Side-chain replacements in a minibinder for dynein axonemal light chain 1

The target was dynein axonemal light chain 1, with the sequence: MDSRKLSLSTNNIDKIAGISGMKNLKILALGRNNIKFLTGLDAVAETLEQLWISYNLIEKLNGIEKLQKLKIFYASNNKIKDWTEVARLGNLPLLEDLLLKGNPIKRDDMDMEVYKREVIKRVPTLQILDGEFVAGYEDEDENDDDGDEGENKED

The starting minibinder was: EPPKFEVVLAEDGSLVILLRDEDGEIAFMMVVAPDKTEEEYAANLAEARRMGADIPESVTAEKILARR

The two are predicted to dock like this:
């Protein structure tokens, strides 16, 4: 028995509940639901490596930091708009693959290159952002500003 | 014996897709609510395959919906 996988995608779920019996769960898909909060994941936090939760209503990522083994976080098309929420992902030591496209954090008037650099700055473990290798962005422009807060390019 | 693929119709009309490993343990489970379109079912099947579930390619959303 390798990896246990559960999909509850497209089920009109608004609250994550009832997954405590899934021991050794590695991959959880909750896409296309009505989820606003990441509560209810404590029971699988010790094993979960992938959380696919795109097309929900998530604005805040409180609780994501408990998923210390998380390698893949797919949260495209949610309601994430505050950079402090993206910064929470920097507390995940193994996070390699992040999908955030379709969230308000990437404003329509924001340059895509700026958006990607701001994410990579806050989540240094990333290897893939929105389906693209991060190395392509770091190799082209290594601005070592260290994120001394308040550095805003024109948006 | 090879991994077993099952489709179970729940009381509320949801379809539960199960794949068991060689030891009979559930390796993959997918629940799909009854009010979903064939296109949504097809998207869920594609997602399951991307997750690594060994759902036979002959299994389509149309065939799953016919179990109702």
């Amino acid at each position: 028995m390798d990896s246990r996988k559960l999909s509850l995608s497209t089920n009109n779920i608004d609250k994550i509940a009832g997954i405590s019996g899934m021991k050794n769960l590695k991959i959880l898909a909750l896409g296309r639901n009505n989820i606003k909060f990441l509560t209810g994941l404590d029971a699988v936090a010790e094993t979960l490596e992938q959380l696919w939760i795109s097309y929900n209503l998530i604005e805040k990522l409180n609780g994501i930091e408990k998923l210390q083994k998380l390698k893949i976080f797919y949260a495209s098309n949610n309601k994430i708009k505050d950079w402090t929420e993206v910064a929470r992902l920097g507390n995940l030591p193994l996070l390699e693959d992040l999908l955030l496209k379709g969230n308000p954090i990437k404003r329509d008037d924001m340059d895509m290159e700026v958006y990607k650099r701001e994410v990579i700055k806050r989540v240094p473990t990333l290897q893939i952002l929105d389906g693209e290798f991060v190395a392509g962005y770091e190799d082209e422009d290594e601005n070592d500003d260290d994120g001394d807060e308040g550095e805003n390019k024109e948006d | 014996e090879p991994p077993k693929f099952e489709v179970v119709l729940a009381e509320d009309g949801s379809l539960v897709i199960l794949l068991r490993d060689e030891d009979g343990e559930i390796a993959f489970m997918m629940v799909v609510a009854p009010d979903k379109t064939e296109e949504e079912y097809a998207a869920n099947l594609a997602e399951a395959r991307r997750m690594g579930a060994d759902i036979p390619e002959s299994v389509t959303a149309e065939k799953i919906l016919a179990r109702r």

All structures and all shifts in binding described here were predicted by computation, and none was checked by experiment.

The first variant put lysine in place of Asn44, in the binder's first helix, and ranked worse than the starting design. Asn44 had hydrogen-bonded to target Thr10 and the backbone of Ser9. The lysine instead lay against target Gly31 and bonded to its backbone, and the binder sat differently. A long, positive side chain probably suited this site near target Arg32 poorly. The starting design remained the current lead.

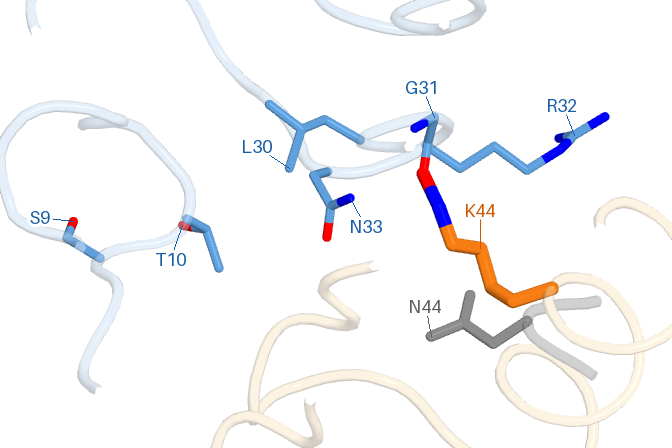
Lysine in place of binder Asn44, with the old side chain in gray, the new one in orange and target residues, including Ser9, Thr10, Gly31 and Arg32, in blue. Each close-up shows one of several predicted models, with close polar atoms joined by dashes; the text counts only contacts that most of the models share.

Next came valine in place of loop residue Ile26, with glutamate in place of Ala43 in the first helix. Predicted affinity rose, and this became the current lead. Valine kept the backbone hydrogen bond to target Arg4, and position 43 had no lasting target contact in either form, so the contacts did not explain the gain.

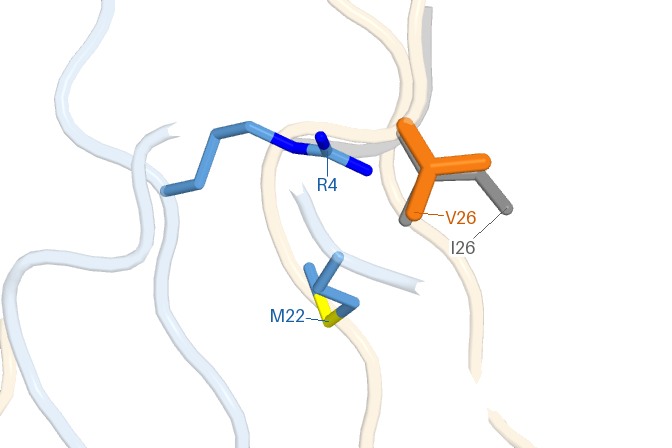
Valine in place of binder Ile26, with target Arg4 and Met22.

Tyrosine in place of Met51, in the first helix, was computed to be unfavorable. The ring still rested against target Lys5, Ile27, Ala29 and Trp52, but lacked methionine's contact with Ser7. Binder Asn44 gained packing against target Ser9, while the hydrogen bonds from Val26 to target Arg4 and from Glu47 to target Ser7 disappeared. Flexible methionine may have fitted this patch better than a rigid ring.

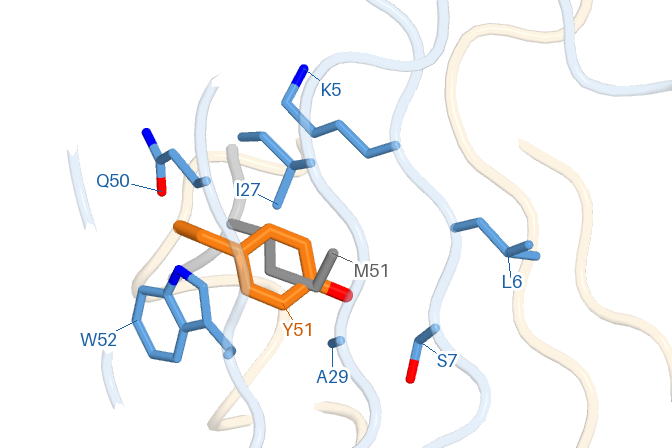
Tyrosine in place of binder Met51, with target residues including Lys5, Ser7, Ile27, Ala29 and Trp52.

With tryptophan in place of Met30, computed binding went down sharply. Met30 had lain against target Ser7 from the binder's third strand, which paired backbone to backbone with a target strand. The variant could not be placed reliably on the target. One possible reason was that the bulky indole kept the strands apart.

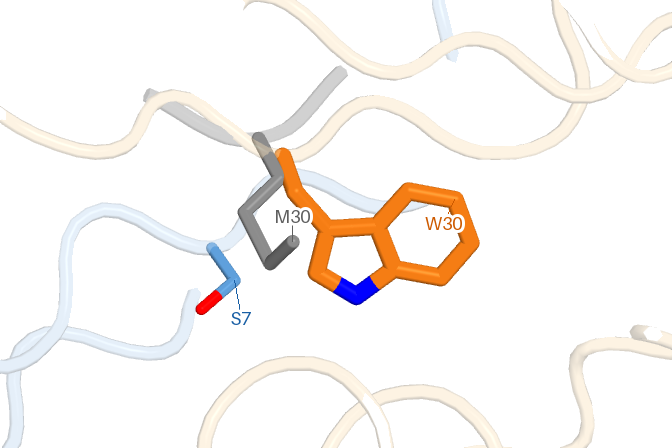
Tryptophan in place of binder Met30, with target Ser7.

A variant confined to loops combined isoleucine in place of Val26, histidine in place of Asp35 and asparagine in place of Lys36. It ranked worse than the current lead. Histidine packed against target Asn11 and Asn12, where aspartate had only grazed Asn12. Asn36 stayed against target Thr10 and bonded to its backbone, but lacked lysine's bond to Asn12. Position 26 lost its backbone bond to target Arg4, and binder Asn44 its bond to the target Ser9 backbone. These losses may have outweighed the added packing.

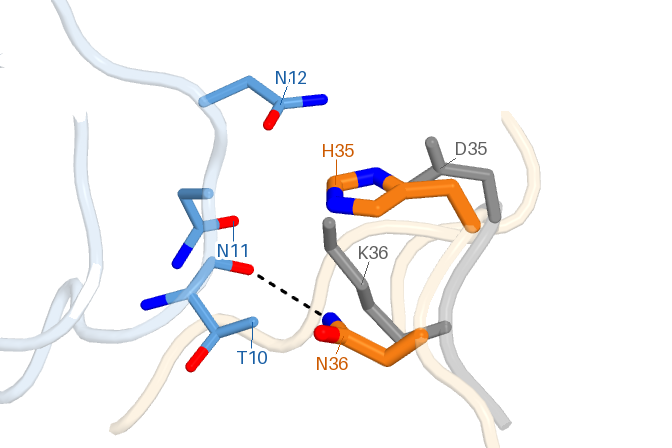
Asparagine in place of binder Lys36 and histidine in place of Asp35, with target Thr10, Asn11 and Asn12.

Aspartate in place of Asn44 raised predicted affinity and was carried into the current lead. It kept the hydrogen bond to target Thr10, packed against Ser9 instead of bonding to its backbone, and formed a salt bridge with Arg32. Binder Glu47 also paired with that arginine, while Lys36 moved a hydrogen bond from target Asn12 to the Ser9 backbone. Binder Glu47 and Met51 both let go of target Ser7. Since aspartate is about the size of asparagine, its negative charge was the likely benefit, consistent with the earlier drop for lysine.

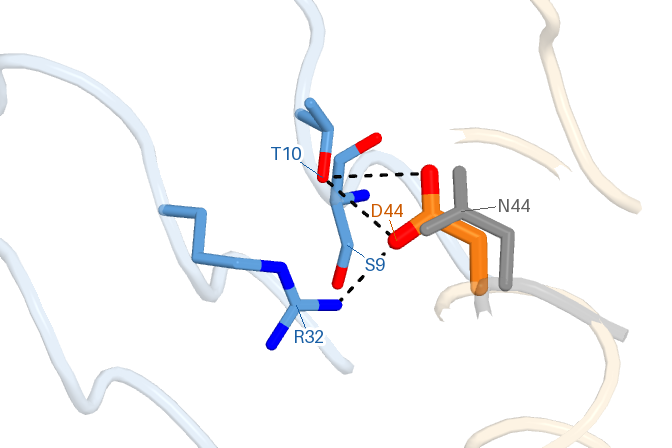
Aspartate in place of binder Asn44, with target Ser9, Thr10 and Arg32.

One helical turn along, serine in place of Glu47 ranked far worse. Glutamate had hydrogen-bonded to target Ser9, paired with Arg32 and leaned on Trp52, and without it no dependable bound arrangement emerged. Serine was presumably too short to span these partners, and it offered no charge to the arginine.

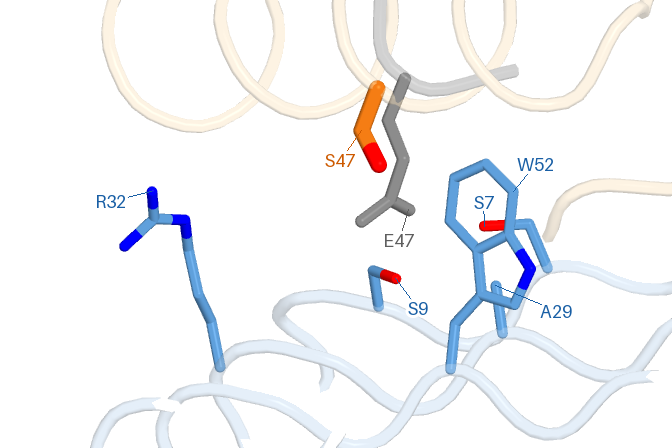
Serine in place of binder Glu47, with target residues including Ser9, Arg32 and Trp52.

Glutamate in place of Phe28, together with asparagine in place of Ala33, was expected to give a much weaker binder. Phe28, on the third strand, had covered target Lys5 and Ser7, while loop residue Ala33 had held target Asn11 through packing and a backbone hydrogen bond. The variant's position on the target was uncertain. Lost aromatic packing or a crowded loop could each have contributed.

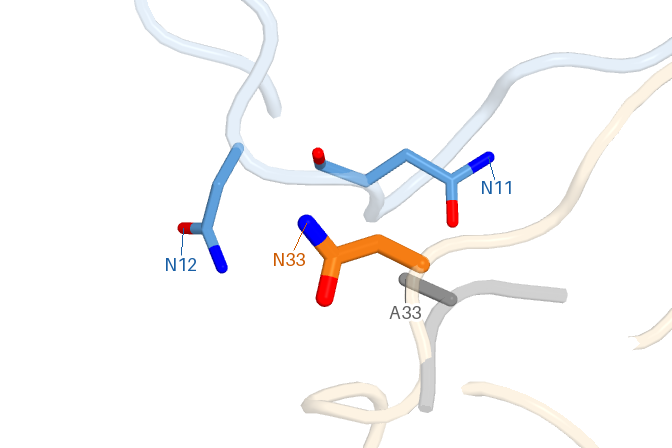
Asparagine in place of binder Ala33, with target Asn11 and Asn12 and the variant overlaid on the earlier design's pose.

The next variant carried isoleucine in place of Val26, serine in place of Ala27 and aspartate in place of Glu47. Predicted affinity fell. Ile26 touched target Met1 and Ser3 instead of bonding to Arg4, Ser27 kept the backbone pairing with target Lys5, and binder Gly52 gained a backbone bond to that lysine. Asp47 lost the links to target Ser9 and Arg32 and hardly reached Trp52, suggesting that length mattered here as well as charge.

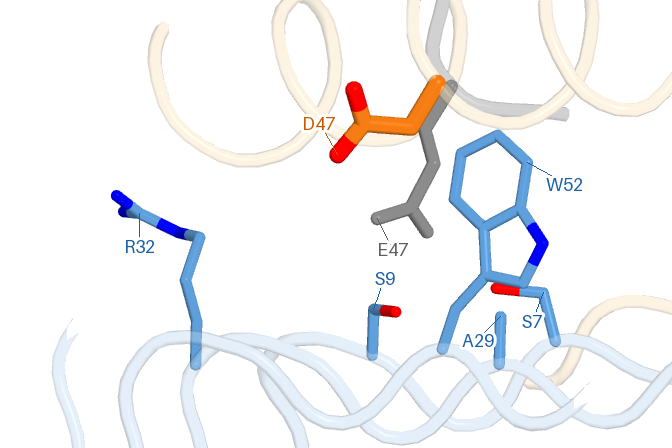
Aspartate in place of binder Glu47, with target Ser7, Ser9, Ala29, Arg32 and Trp52.

Arginine in place of Lys4, in the binder's first strand, was combined with valine in place of loop residue Ala53. Computed binding went up, and both entered the current lead. Binder position 4 still made no persistent target contact, and position 53 still only brushed target Lys5. Elsewhere, binder Met29 gained packing against target Met22, and Met51 traded packing against target Lys5 for a backbone hydrogen bond to it. The benefit seemed indirect and could not be assigned to either replacement.

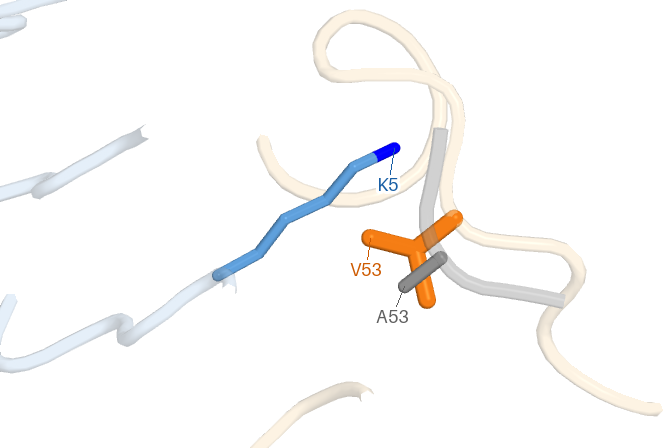
Valine in place of binder Ala53, with target Lys5.

Isoleucine in place of Val26, aspartate in place of Glu47 and alanine in place of Val53 were together computed to be unfavorable. Ile26 again exchanged the bond to target Arg4 for contact with Met1 and Ser3, while Ala53 remained marginal. Asp47 kept the salt bridge to target Arg32 but lost Ser9 and Trp52. Binder Glu43 also paired with that arginine, and Lys36 lost its bonds to target Asn11 and the Thr10 backbone. Added charge pairing apparently did not cover the losses.

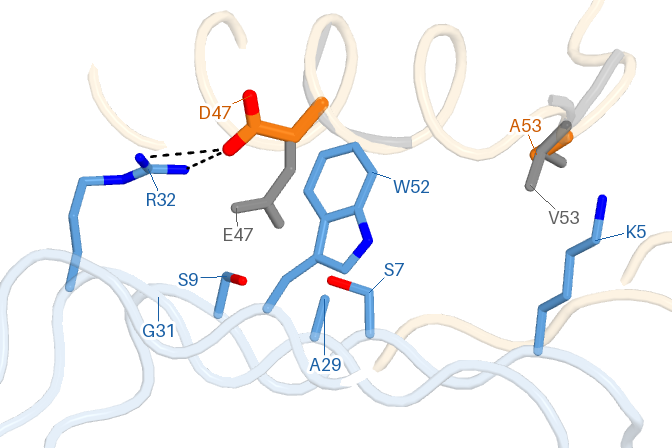
Aspartate in place of binder Glu47 and alanine in place of Val53, with target residues including Lys5, Ser9, Arg32 and Trp52.

With tyrosine in place of Lys36, aspartate in place of Glu47 and leucine in place of Arg50, predicted affinity fell steeply. Lys36 had by then been bonding to target Asn11 and the backbone of Ser9 and Thr10, whereas tyrosine found no stable partner. Asp47 kept target Arg32 and Trp52 but not Ser9, and Leu50, on the first helix, still lay against that tryptophan. Binder Glu43 gained a salt bridge to target Arg32, but Phe28 and Met29 came away from target Ser7 and Met22, respectively. Losing the lysine's hydrogen bonds plausibly deepened the drop.

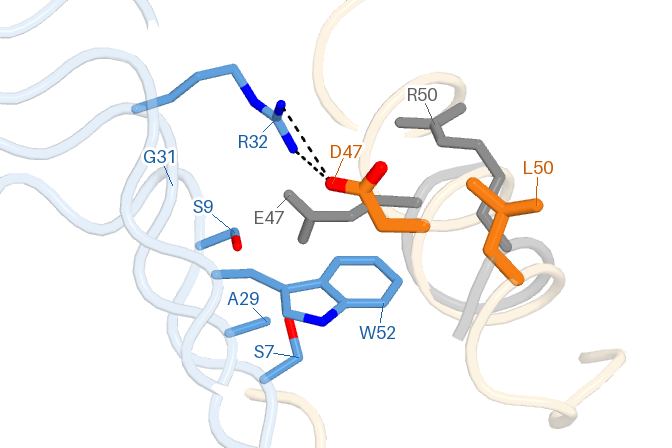
Aspartate in place of binder Glu47 and leucine in place of Arg50, with target residues including Ser9, Arg32 and Trp52.

Arginine in place of Lys36, paired with lysine in place of Glu47, ranked worse. The binder took up a different position, with Arg36 leaving target Ser9, Thr10 and Asn11 to rest against Arg32 and bond to its backbone. Lys47 gave up all of glutamate's partners and touched target Tyr74. Reversing the charge beside target Arg32 may have driven the rearrangement, though that replacement was not tested alone.

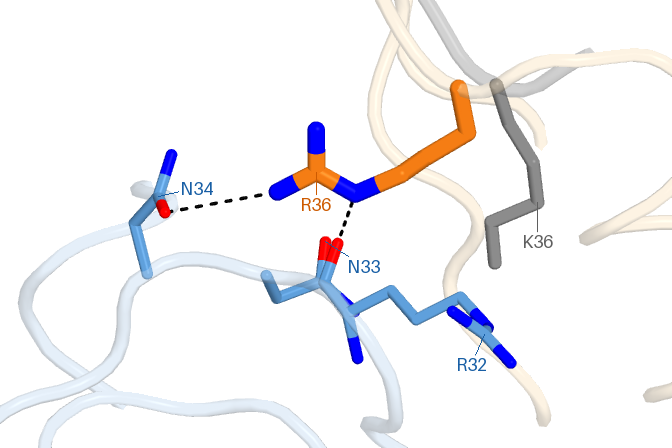
Arginine in place of binder Lys36, with target Arg32, Asn33 and Asn34 and the old binder overlaid on the new pose.

Another variant had alanine in place of Val26, phenylalanine in place of Met29 and tyrosine in place of Met51. Computed binding went down by a large margin, and no trustworthy complex was obtained. Binder Met29 had paired its backbone with target Lys5 and Ser7 while its side chain met Leu6 and Met22. Val26 had bonded to target Arg4, and Met51 had covered target Ile27, Ala29 and Trp52. Tyrosine at 51 had already ranked worse alone, and another rigid ring or the smaller residue at 26 may have compounded a poor fit.

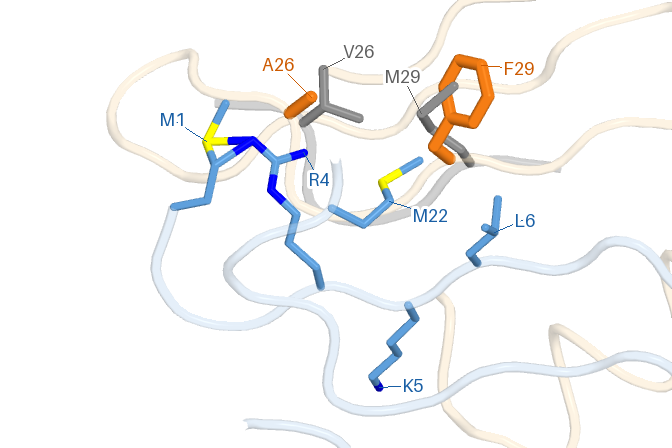
Phenylalanine in place of binder Met29 and alanine in place of Val26, overlaid on the earlier design's pose, with target Met1, Arg4, Lys5, Leu6 and Met22.

Leucine in place of Ala27, with alanine in place of Arg50, was expected to weaken binding. Leu27 kept the backbone pairing with target Lys5, Ala50 still touched target Trp52, and binder Glu43 gained a salt bridge to target Arg32. These contacts left the decline unexplained.

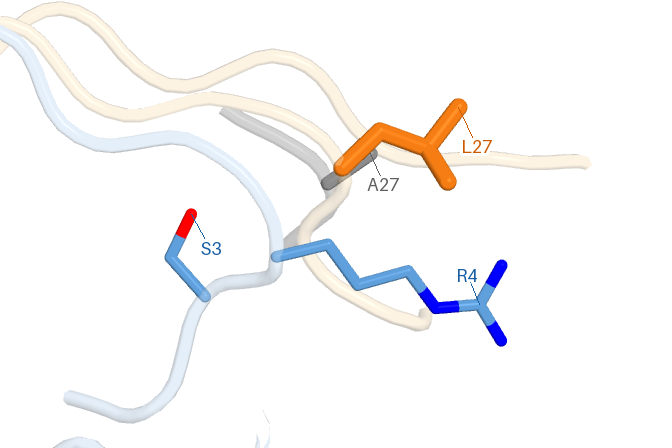
Leucine in place of binder Ala27, with target Ser3 and Arg4.

Valine in place of Phe5 and histidine in place of Val8, both in the first strand, came with valine in place of Ile64 in the second helix. The combination was computed to be favorable and became the current lead. None of these positions engaged the target consistently before or after, but binder Val26 now bonded backbone to backbone with target Arg4. An adjustment within the binder's fold may have extended the strand pairing.

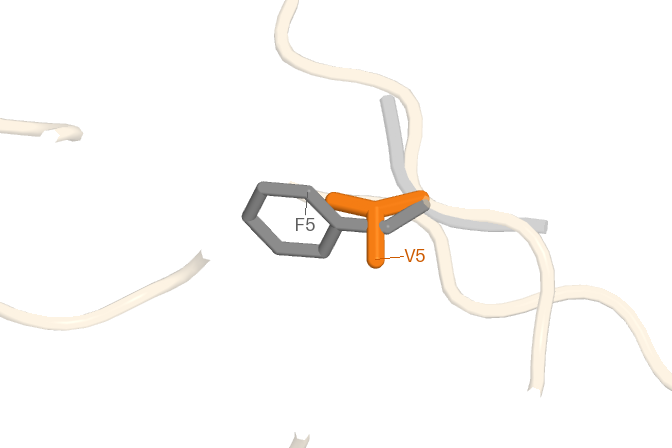
Valine in place of binder Phe5, with no target residue near enough to be drawn.

Isoleucine in place of Val7, with alanine in place of Lys36, lowered predicted affinity. Binder position 7, in the first strand, had no regular target partner either way. Ala36 lost all of lysine's contacts with target Ser9, Thr10 and Asn11, and the backbone pairing of Val26 with target Arg4 also went. The missing amino group was the likelier cause, since a methyl side chain cannot donate hydrogen bonds.

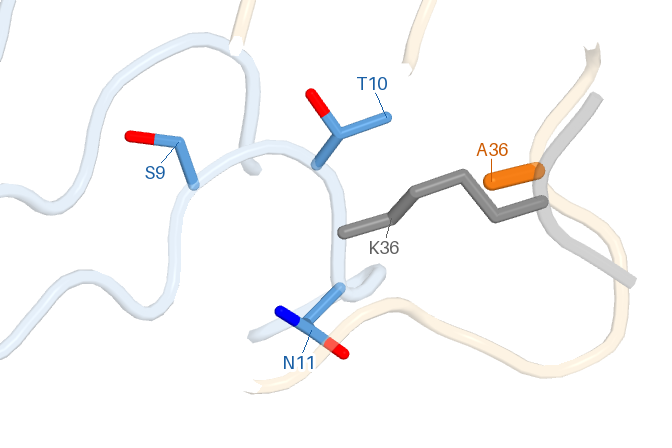
Alanine in place of binder Lys36, with target Ser9, Thr10 and Asn11.

A variant with glycine in place of Ala27, leucine in place of Phe28 and tyrosine in place of Asp44 ranked far worse. The binder shifted, so that Gly27 paired with the backbone of target Lys26 and Ile27 instead of Lys5, and Leu28 left target Lys5 and Ser7 for Ile27. Tyr44 lost target Ser9, Thr10 and Arg32 and bonded to the target backbone from Ala29 to Gly31. A more flexible strand and the missing salt bridge may both have undermined the earlier arrangement.

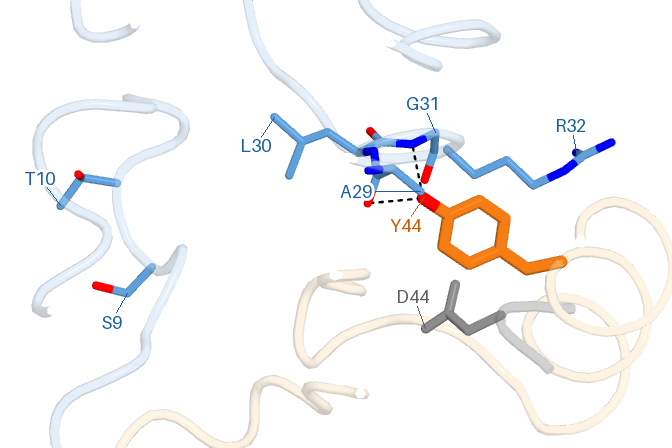
Tyrosine in place of binder Asp44, with target Ser9, Thr10, Ala29, Leu30, Gly31 and Arg32.

The best design overall carried Arg4, Val5, His8, Val26, Glu43, Asp44, Val53 and Val64. It ranked far better than the starting design, and its interface was predicted with confidence. Its sequence was: EPPRVEVHLAEDGSLVILLRDEDGEVAFMMVVAPDKTEEEYAEDLAEARRMGVDIPESVTAEKVLARR

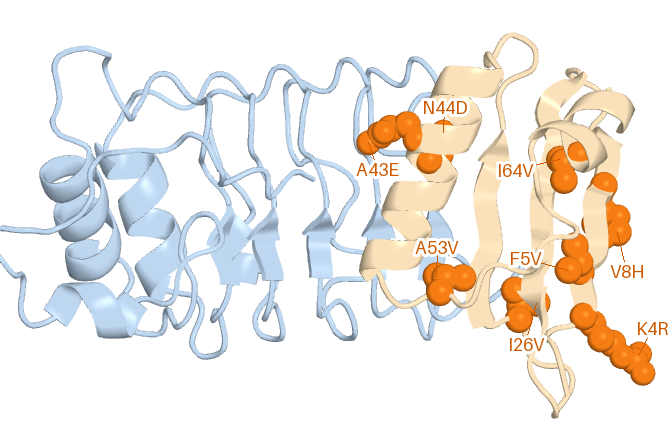
The whole final complex, with the target in pale blue, the binder in pale orange and the side chains that differ from the start as orange spheres.

The predictions favored a binder that paired its backbone with target residues Arg4 to Ser7, here through Val26, Ala27, Met29 and Val31. Hydrophobic side chains accompanied this pairing, with binder Phe28 against target Lys5 and Ser7, Met29 against target Met1, Leu6 and Met22, and Met30 against target Ser7. Flexible Met51 on the binder's helix covered target Ile27, Ala29 and Trp52.

Around target Ser9, Thr10 and Arg32, the predictions favored acids of suitable length: a short aspartate at binder position 44, the only gain traced to a single replacement, and a longer glutamate at 47 that also reached target Trp52. They favored keeping lysine at 36 as a hydrogen-bond donor to the target loop from Ser9 to Asn11. The best design also kept small Ala33 against target Asn11, and Arg50 against target Trp52 with a salt bridge to Asp155, although binder positions 33, 36 and 50 were only changed alongside others.

The predictions disfavored positive charge at binder position 44, serine at 47, tryptophan at 30 and tyrosine at 51, as well as every combination that shortened Glu47, reversed its charge or replaced Phe28 or Met29. With that central interface intact, the other predicted gains came from grouped replacements at its edge or away from it.